# Swapping side chains on a minibinder for a Vibrio vulnificus protein

The target is a DUF6795 domain-containing protein from Vibrio vulnificus.

Target sequence: MNKYVLSPEISGHLTLDGKILENKEIYLECGFLKYRYNDETKTDLNGYFHFDPMIHSQWLKKSPLNQSYSYIGIYIIIEKEKIYLWESLFGYNQPFDFIVNNLKNLNCDLSTSEYLYYFKNTIVPNGVDLMLLSRCDIKGYKRREKYESI

Starting binder: MSEEDDGNFEIAIDLYQRALRDAKDPSVDSEDVRRLLKFATLYLKVAKKVSFGEAYEFLKRFA

This is the structural model for those sequences.
């Protein structure tokens, strides 16, 4: 039995233009691209939300290349449209410290623009910078730029 | 082009080529293909320092 952490514990706070959003459904989608898992939660009376860690167990070792890309998407739905608080896709199948540290204390405001955040690769020497997209207050990044989706 | 830019370009091409293969596989969710394309475009955008739209058009040349 091999266990893979698809998503660490997630805790966060949701506002819109500084106003607490209580009882809002928040969705998690994570995993390797062929092993998709979904979870949902709601914000409490103070706008806080929480997801337990998502762990995948399998008998066989993962297939080589297809299972090396790890996805985490956190979103809400407004008027049938997904609005992402966090979206990441990495060629590594283990959560980096910056992922774990940011996901355990997210502060997200829906009025905030989405930014592309860049992190130093601490696993592969001289590796390419790691990227994620978020509307939340992200810490520990090297640089960021505003993301203009079309 | 720096070594970091070369690395981002290689990731972009790999993700794009996986997306093309998976788009022809009926067992693969189309949403997974869309995610691969989105991130391939993002990595290419950074590697070439172009817009998202320009990166997307460039990737179509590998189809």
């Amino acid at each position: 039995m091999n266990k893979y952490v698809l998503s660490p514990e997630i805790s966060g706070h949701l506002t819109l233009d500084g106003k607490i959003l209580e009882n809002k459904e928040i969705y998690l989608e994570c995993g390797f691209l062929k092993y998709r898992y979904n979870d949902e939660t709601k914000t409490d009376l103070n706008g806080y939300f929480h997801f337990d860690p998502m762990i995948h167990s399998q008998w066989l070792k993962k297939s080589p290349l297809n299972q090396s890309y790890s996805y985490i998407g956190i979103y809400i739905i407004i008027e049938k449209e997904k609005i992402y608080l966090w979206e990441s896709l990495f060629g590594y199948n283990q959560p980096f410290d910056f992922i774990v540290n940011n996901l355990k204390n997210l502060n997200c405001d829906l009025s905030t623009s989405e930014y592309l955040y860049y992190f130093k690769n601490t696993i592969v020497p001289n590796g390419v910078d790691l990227m994620l997209l978020s509307r939340c207050d992200i810490k520990g990044y090297k640089r960021r730029e505003k993301y203009e989706s079309i | 082009m720096s070594e970091e830019d070369d690395g981002n370009f290689e990731i972009a091409i790999d993700l794009y080529q996986r997306a093309l293969r998976d788009a022809k596989d009926p067992s693969v969710d189309s949403e997974d293909v869309r995610r691969l394309l989105k991130f391939a475009t993002l990595y290419l955008k950074v590697a070439k320092k172009v817009s998202f739209g320009e990166a997307y058009e460039f990737l179509k040349r590998f189809a």

Every structure here, and every shift in binding for better or worse, is a computed prediction that no measurement has confirmed.

## What does Gly7→Lys do in the binder's first helix?

The mutant comes out ahead in the prediction and becomes the incumbent, the design to beat. Glycine only grazes target Val128, whereas lysine rests against it and hydrogen-bonds to the backbone of target Asn126. Those contacts may help, but so may simply removing glycine, whose flexibility tends to destabilize helices.

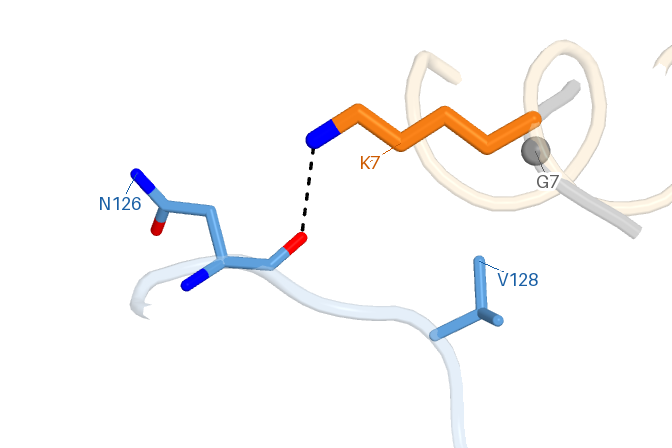
Gly7→Lys beside target Asn126 and Val128, with the old side chain in gray, the new one in orange and target residues in blue. Each close-up shows one of several predicted models, with close polar atoms joined by dashes; the text goes by what most predictions agree on, which may be fewer bonds.

## How do Asp29→Ser and Leu42→Ile fare together?

The pair is superior by the score, and both swaps are carried forward. Binder position 29, in a loop, gives up its salt bridge to target Arg36. In the second helix, Ile42 keeps leucine's contacts with target Leu116, Leu133 and Tyr147 and adds Met131, while binder Glu31 gains a hydrogen bond to target Tyr84. Isoleucine may fit this hydrophobic patch better, though neither swap can be credited alone.

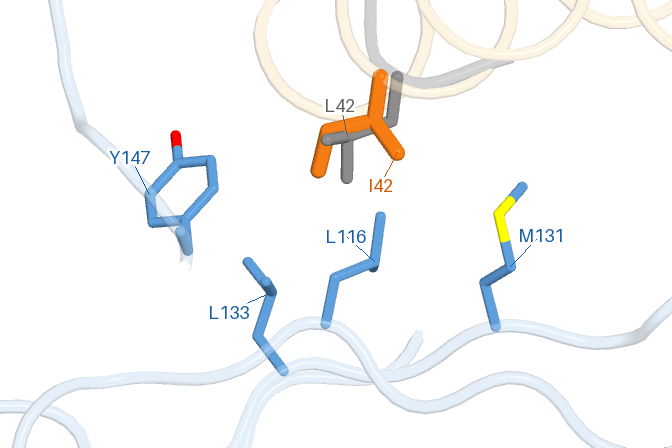
Leu42→Ile with target Leu116, Met131, Leu133 and Tyr147.

## Does Arg18→Gln make a difference?

The prediction is about level, so the incumbent stays. In the first helix, arginine lies against target Tyr69 and hydrogen-bonds to the backbone of Gln67. Glutamine merely brushes target Leu33 and Ser68, suggesting that arginine's contacts contribute little.

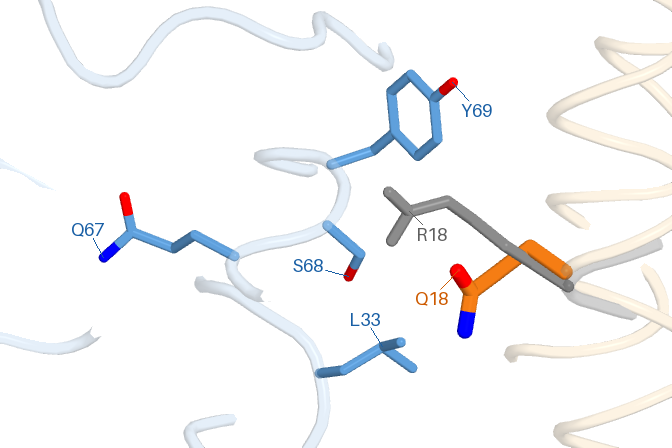
Arg18→Gln with target Leu33, Gln67, Ser68 and Tyr69.

## What about Lys7→Ala with Val28→Thr?

This mutant ties and is not adopted. Alanine loses the hydrogen bond to target Asn126 and only skims Val128, while binder loop position 28 has no lasting target contact either way. Since alanine also suits a helix, the earlier gain may owe more to replacing glycine than to lysine's reach.

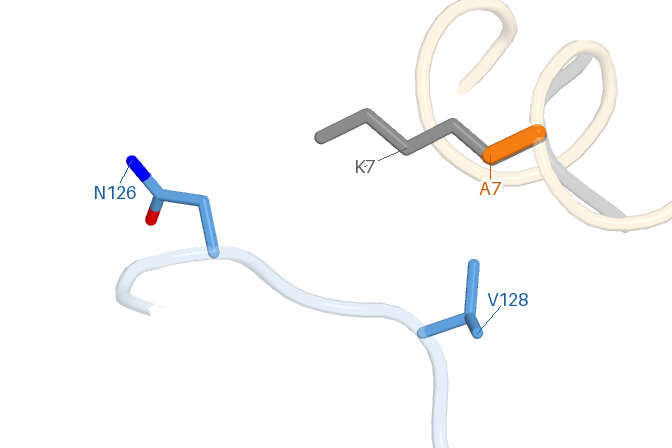
Lys7→Ala near target Asn126 and Val128.

## Where does Leu15→Gln land?

It lands behind in the prediction. Both side chains reach from the first helix to target Tyr69, and binder Val28 even picks up a contact with target Lys34. The likely difference is chemical: a polar amide is a poorer partner than leucine for a nonpolar ring face.

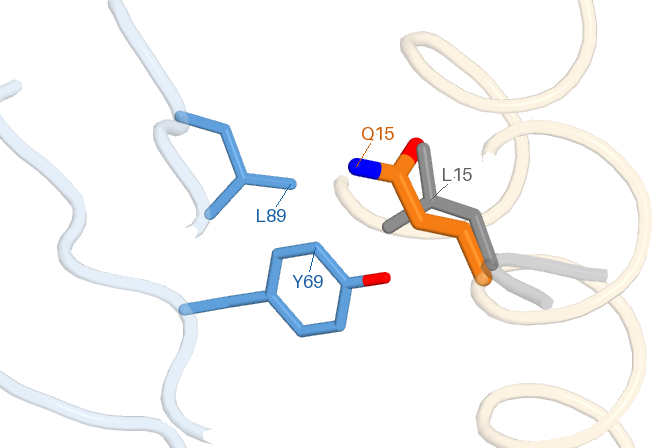
Leu15→Gln with target Tyr69 and Leu89.

## What follows from Ile11→Leu and Arg35→Leu?

The mutant is inferior by the score. Binder Leu11 settles against target Tyr69, which isoleucine scarcely reached. In the second helix, Leu35 still touches target Tyr71 and avoids arginine's like-charge neighbors, target Arg36 and Lys82. However, it forfeits the salt bridge to target Glu29 and the hydrogen bond to Tyr71. Losing polar bonds may be the cost, though the two swaps are not separated.

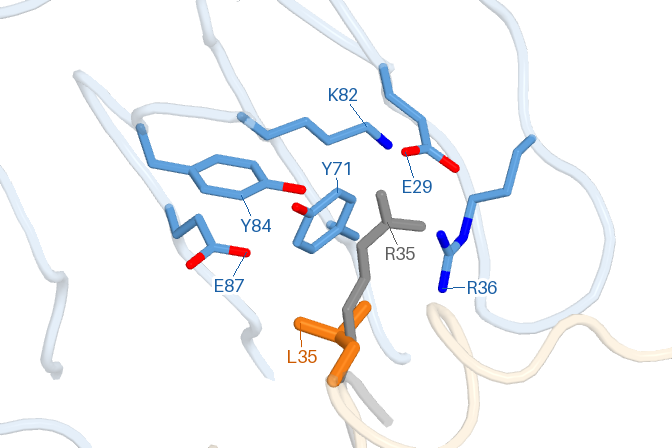
Arg35→Leu among target Glu29, Arg36, Tyr71, Lys82, Tyr84 and Glu87.

## How does the binder respond to Asn8→Asp and Leu36→Met?

It falls far behind in the prediction. Binder position 8 slips from resting on target Val128 to grazing it, and position 36 trades a faint touch on target Leu89 for contact with Leu33. A new charge beside a hydrophobic residue could be unfavorable, but these modest contact changes hardly explain so large a drop.

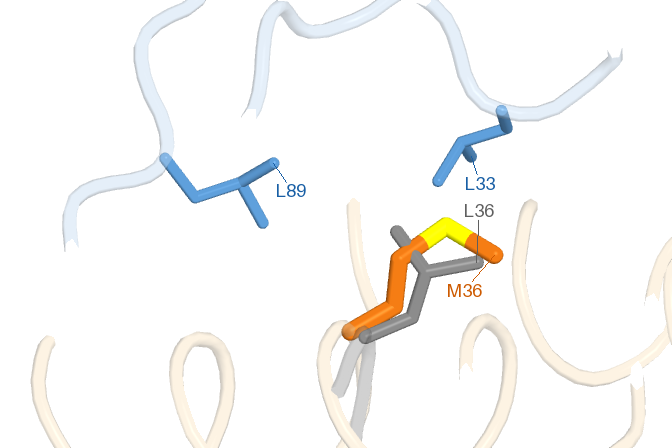
Leu36→Met with target Leu33 and Leu89.

## What happens with Ile42→Leu and Val46→Met?

The mutant comes out behind in the prediction. Both second-helix positions keep their target partners: Leu116, Met131, Leu133 and Tyr147 for position 42, and Tyr118 and Met131 for position 46. Elsewhere, binder Tyr43 gains a hydrogen bond to the backbone of target Leu89, and binder Arg18 loses its bond to target Gln67. The contacts give no clear cause, though this patch may prefer the compact, branched shapes of isoleucine and valine.

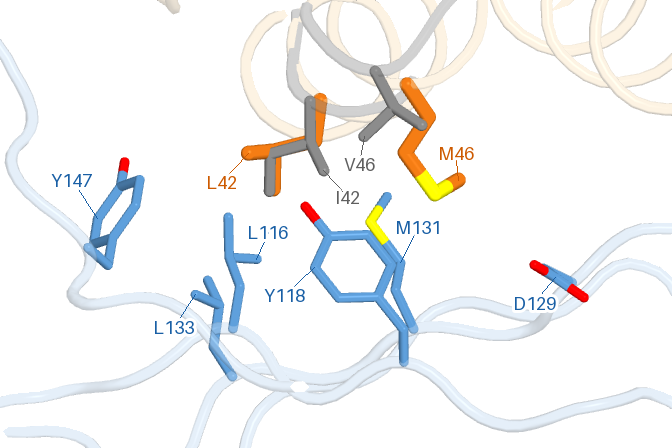
Ile42→Leu and Val46→Met with target Leu116, Tyr118, Met131, Leu133 and Tyr147.

## Does the charge reversal Asp32→Lys matter?

The score is essentially unchanged, and Asp32 stays. This second-helix aspartate forms a salt bridge with target Arg36 but sits near the like charge of target Glu29. Lysine instead lies against the positive Arg36 and hydrogen-bonds to the backbone of target Leu33. On this surface of mixed charge, each residue seems to bring both a benefit and a cost.

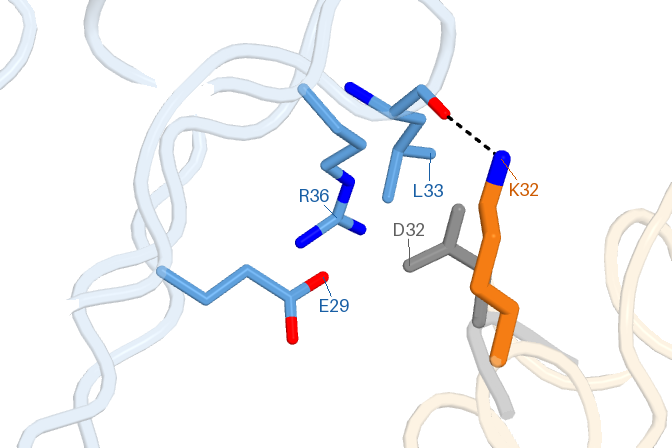
Asp32→Lys with target Glu29, Leu33 and Arg36.

## What comes of Glu31→Lys and Thr41→Ser?

The result is far inferior by the score. Binder position 31 exchanges its hydrogen bond to target Tyr84 for a salt bridge with Glu29, bringing a positive charge close to target Lys82. Position 41 only skims target Ile150 either way, but neighboring binder Ile42 loses target Met131. Repulsion or looser packing could be responsible, and the new salt bridge does not rescue the pair.

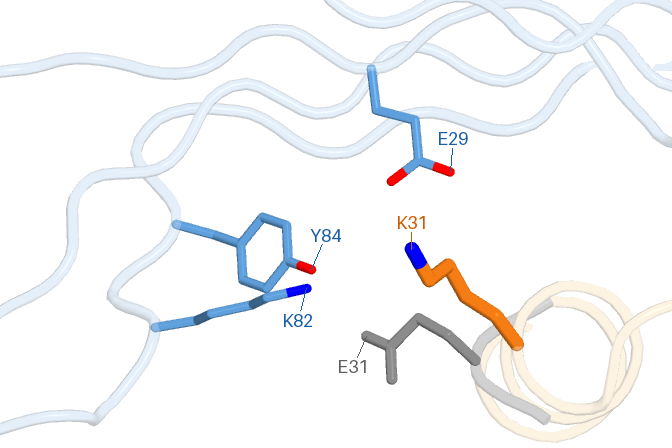
Glu31→Lys with target Glu29, Lys82 and Tyr84.

## How do Lys38→Arg and Val46→Pro turn out?

They come out far behind in the prediction. Binder Arg38 preserves lysine's salt bridge to target Glu87 and its contact with Tyr147. Pro46 keeps target Tyr118 but loses Met131. Proline is the likelier culprit, since it lacks the backbone NH that a helix uses for hydrogen bonding, but it is not tested alone.

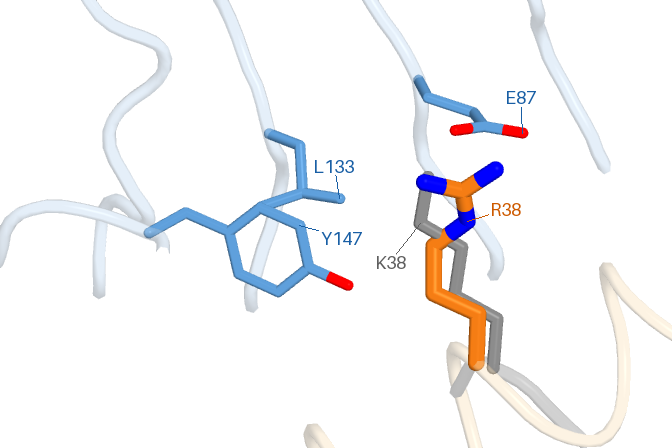
Lys38→Arg with target Glu87, Leu133 and Tyr147.

## What is the effect of Val46→Leu with Phe52→Tyr?

This mutant is markedly inferior by the score. Binder Leu46 touches target Tyr118 but no longer Met131. In the third helix, Tyr52 retains phenylalanine's contacts with target Tyr147, Glu148 and Ile150, while binder Tyr56 loses Ile150. Either added bulk or the new hydroxyl might disturb the fit.

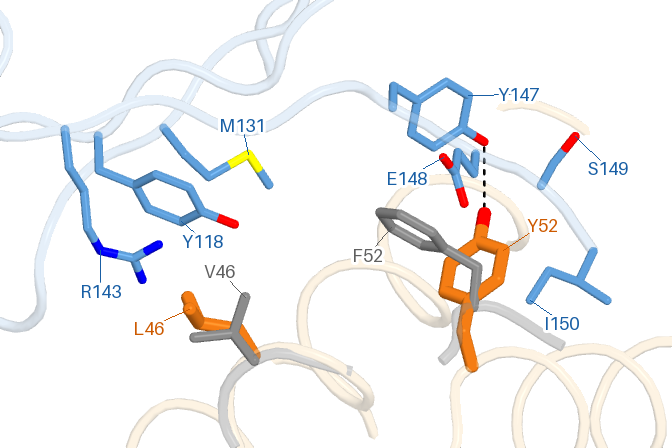
Val46→Leu and Phe52→Tyr with target Tyr118, Met131, Tyr147, Glu148 and Ile150.

## Where does Lys38→Asn leave the design?

The swap puts it behind in the prediction. Lysine spans the gap from the second helix to form a salt bridge with target Glu87 and lie along Tyr147. Asparagine, shorter and neutral, makes no stable target contact, so reach and positive charge probably both matter.

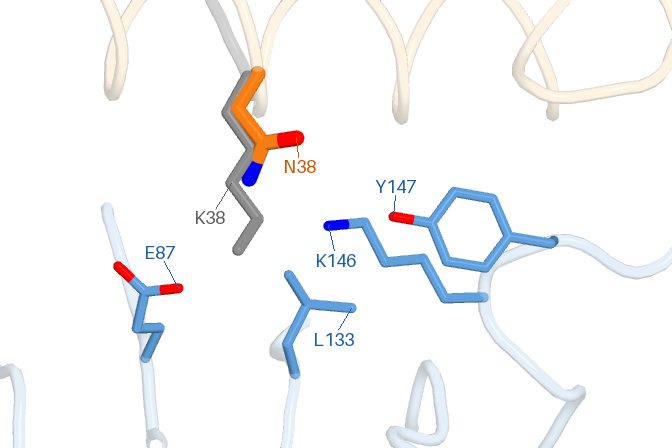
Lys38→Asn with target Glu87, Leu133, Lys146 and Tyr147.

## What do Glu4→Met and Phe39→Met bring?

Together they are inferior by the score. Binder Met4 removes a negative charge near target Asp129 and extends its contact from target Val128 to Asn126 and Gly127. Met39, however, reaches only target Leu89, where phenylalanine covered Glu87, Ser88 and Leu89. Losing that broad ring in the second helix plausibly outweighs any benefit at position 4.

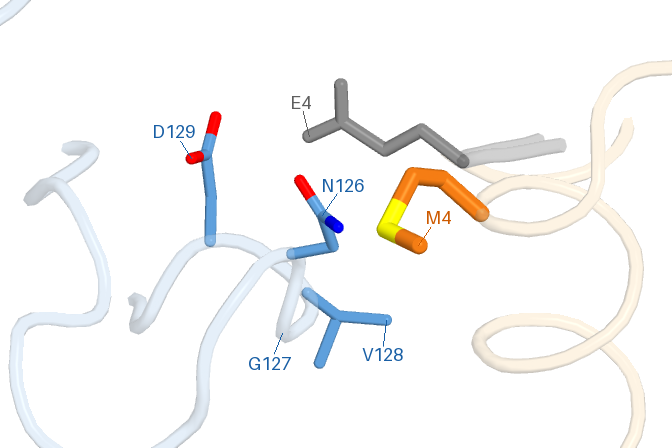
Glu4→Met along target Asn126, Gly127, Val128 and Asp129.

## Do Asp22→Ser and Asp25→Ala change anything?

The mutant roughly matches the incumbent in the prediction and is set aside. Binder Asp22 only brushes target Leu33, and neither loop residue Asp25 nor the two replacements hold a target contact. Binder Arg34 takes over target Tyr84 from binder Glu31 and gains a salt bridge to target Glu87. The two aspartates appear dispensable.

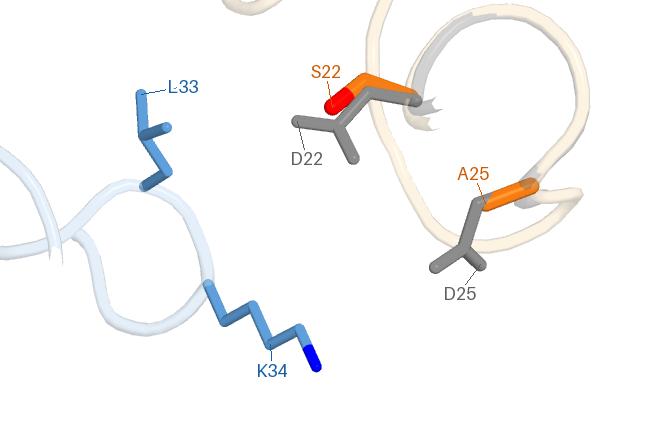
Asp22→Ser and Asp25→Ala near target Leu33 and Lys34.

## How does Val46→Tyr play out?

It ends up far behind in the prediction. Tyrosine keeps target Tyr118 and Met131, reaches Arg143 and hydrogen-bonds to Asp129, so the contacts alone do not explain the loss. A large ring may crowd a site suited to valine, which would also fit the methionine and leucine mutants.

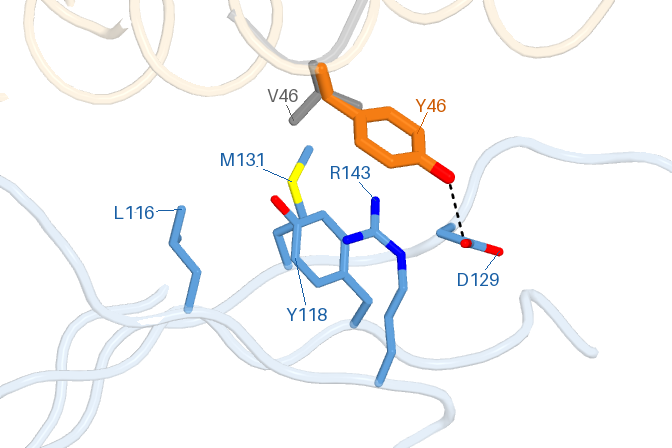
Val46→Tyr with target Leu116, Tyr118, Asp129, Met131 and Arg143.

## What does Ser27→Glu do in the loop?

The score holds about steady, and serine stays. Glutamate forms a salt bridge with target Lys34 where serine had no persistent contact. Charge pairs on flexible loops often add little, perhaps because water already satisfies both partners.

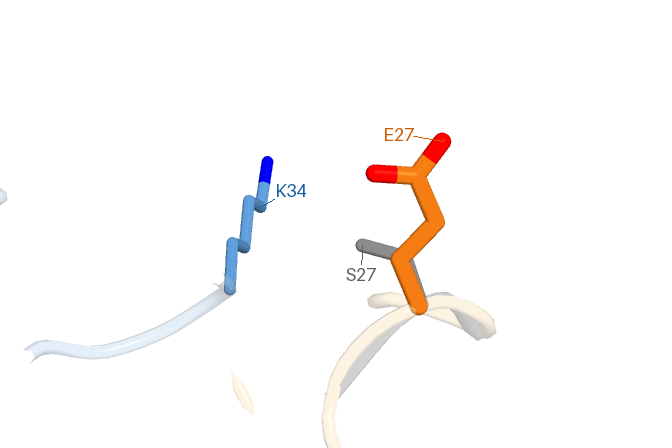
Ser27→Glu with target Lys34.

## And Glu4→Asn with Arg35→Tyr?

This mutant comes out ahead in the prediction and takes over as the incumbent. Binder Asn4 keeps target Val128 without placing a negative charge near Asp129. Tyr35 hydrogen-bonds to target Glu29, lies against Glu29, Tyr71 and Glu87, and removes the positive charge near target Arg36 and Lys82. Binder Asp32 now supplies the hydrogen bond to target Tyr71.

Unlike leucine, tyrosine can relieve the repulsion while keeping a polar link to target Glu29. That may explain the gain, though Asn4 could share the credit.

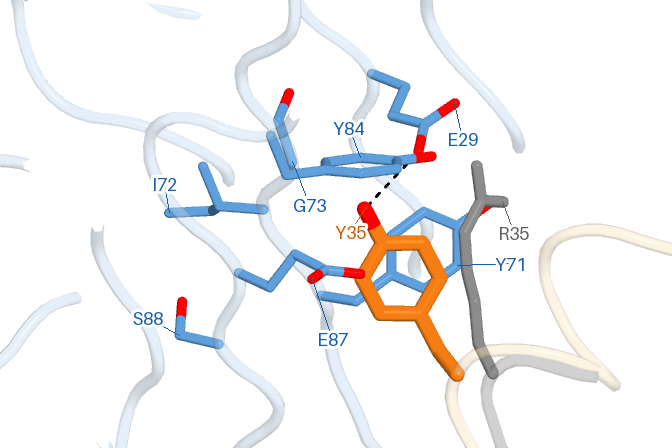
Arg35→Tyr with target Glu29, Tyr71, Tyr84 and Glu87.

## What results from Asn4→Glu and Ile11→Gln?

The pair is inferior by the score and is dropped. Binder Gln11 hydrogen-bonds to target Tyr69 and rests on Val128, and binder Tyr43 gains contacts with target Val128 and Asp129. But Glu4 brings back the like charge near Asp129, binder positions 4, 7 and 8 all lose their packing on Val128, and binder Ile42 loses target Met131. Repulsion may be shifting the first helix, although Gln11 could also contribute.

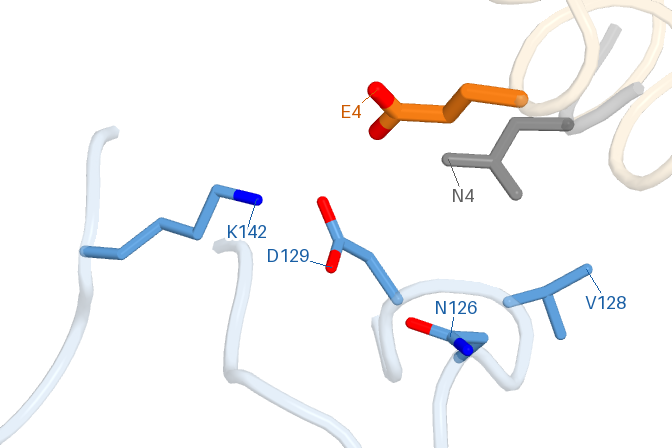
Asn4→Glu with target Asn126, Val128, Asp129 and Lys142.

## The resulting binder

The best design carries Glu4→Asn, Gly7→Lys, Asp29→Ser, Arg35→Tyr and Leu42→Ile. It comes out far ahead of the start in the prediction, with a confidently modelled interface.

Final binder: MSENDDKNFEIAIDLYQRALRDAKDPSVSSEDVRYLLKFATIYLKVAKKVSFGEAYEFLKRFA

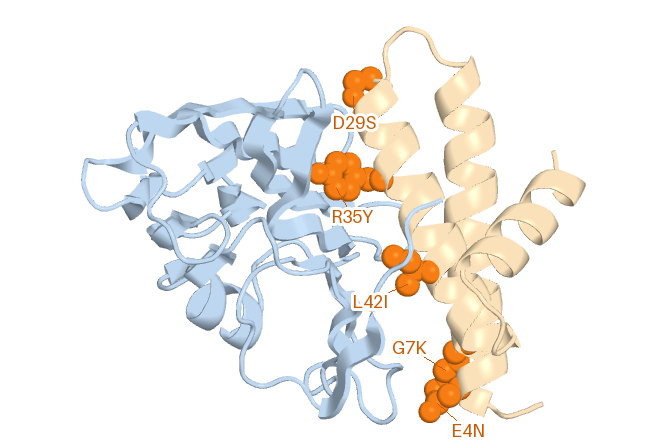
The whole final complex, with the target in pale blue, the binder in pale orange and side chains that differ from the start as orange spheres.

## What this target wants from a binder

The predictions favor closely fitted hydrophobic side chains along the binder's second helix: Phe39 across target Glu87 to Leu89, Ile42 against target Leu116, Met131 and Leu133, and Val46 against target Tyr118 and Met131. Binder Phe52 adjoins them on target Leu116 and Tyr147. Position 46 looks especially restrictive, since every mutant with a larger residue or proline there falls behind, although only tyrosine is tried alone.

At the polar sites, they favor a long positive side chain at binder position 38 for target Glu87, and a neutral, hydrogen-bonding ring at 35 for target Glu29 and Tyr71. Binder Glu31, which finishes in a salt bridge with target Lys82, seems best left acidic.

In the first helix, the favored pattern is a nonpolar residue at 15, near target Tyr69 and Leu89, and a helix-friendly one instead of glycine at 7. Paired swaps also argue tentatively against acids at 4 and 8, beside target Val128 and Asp129. Binder positions 18, 22, 25, 27, 28 and 32 tolerate the changes tried. Throughout, the predictions give little reason to chase an extra contact at the expense of shape or charge compatibility.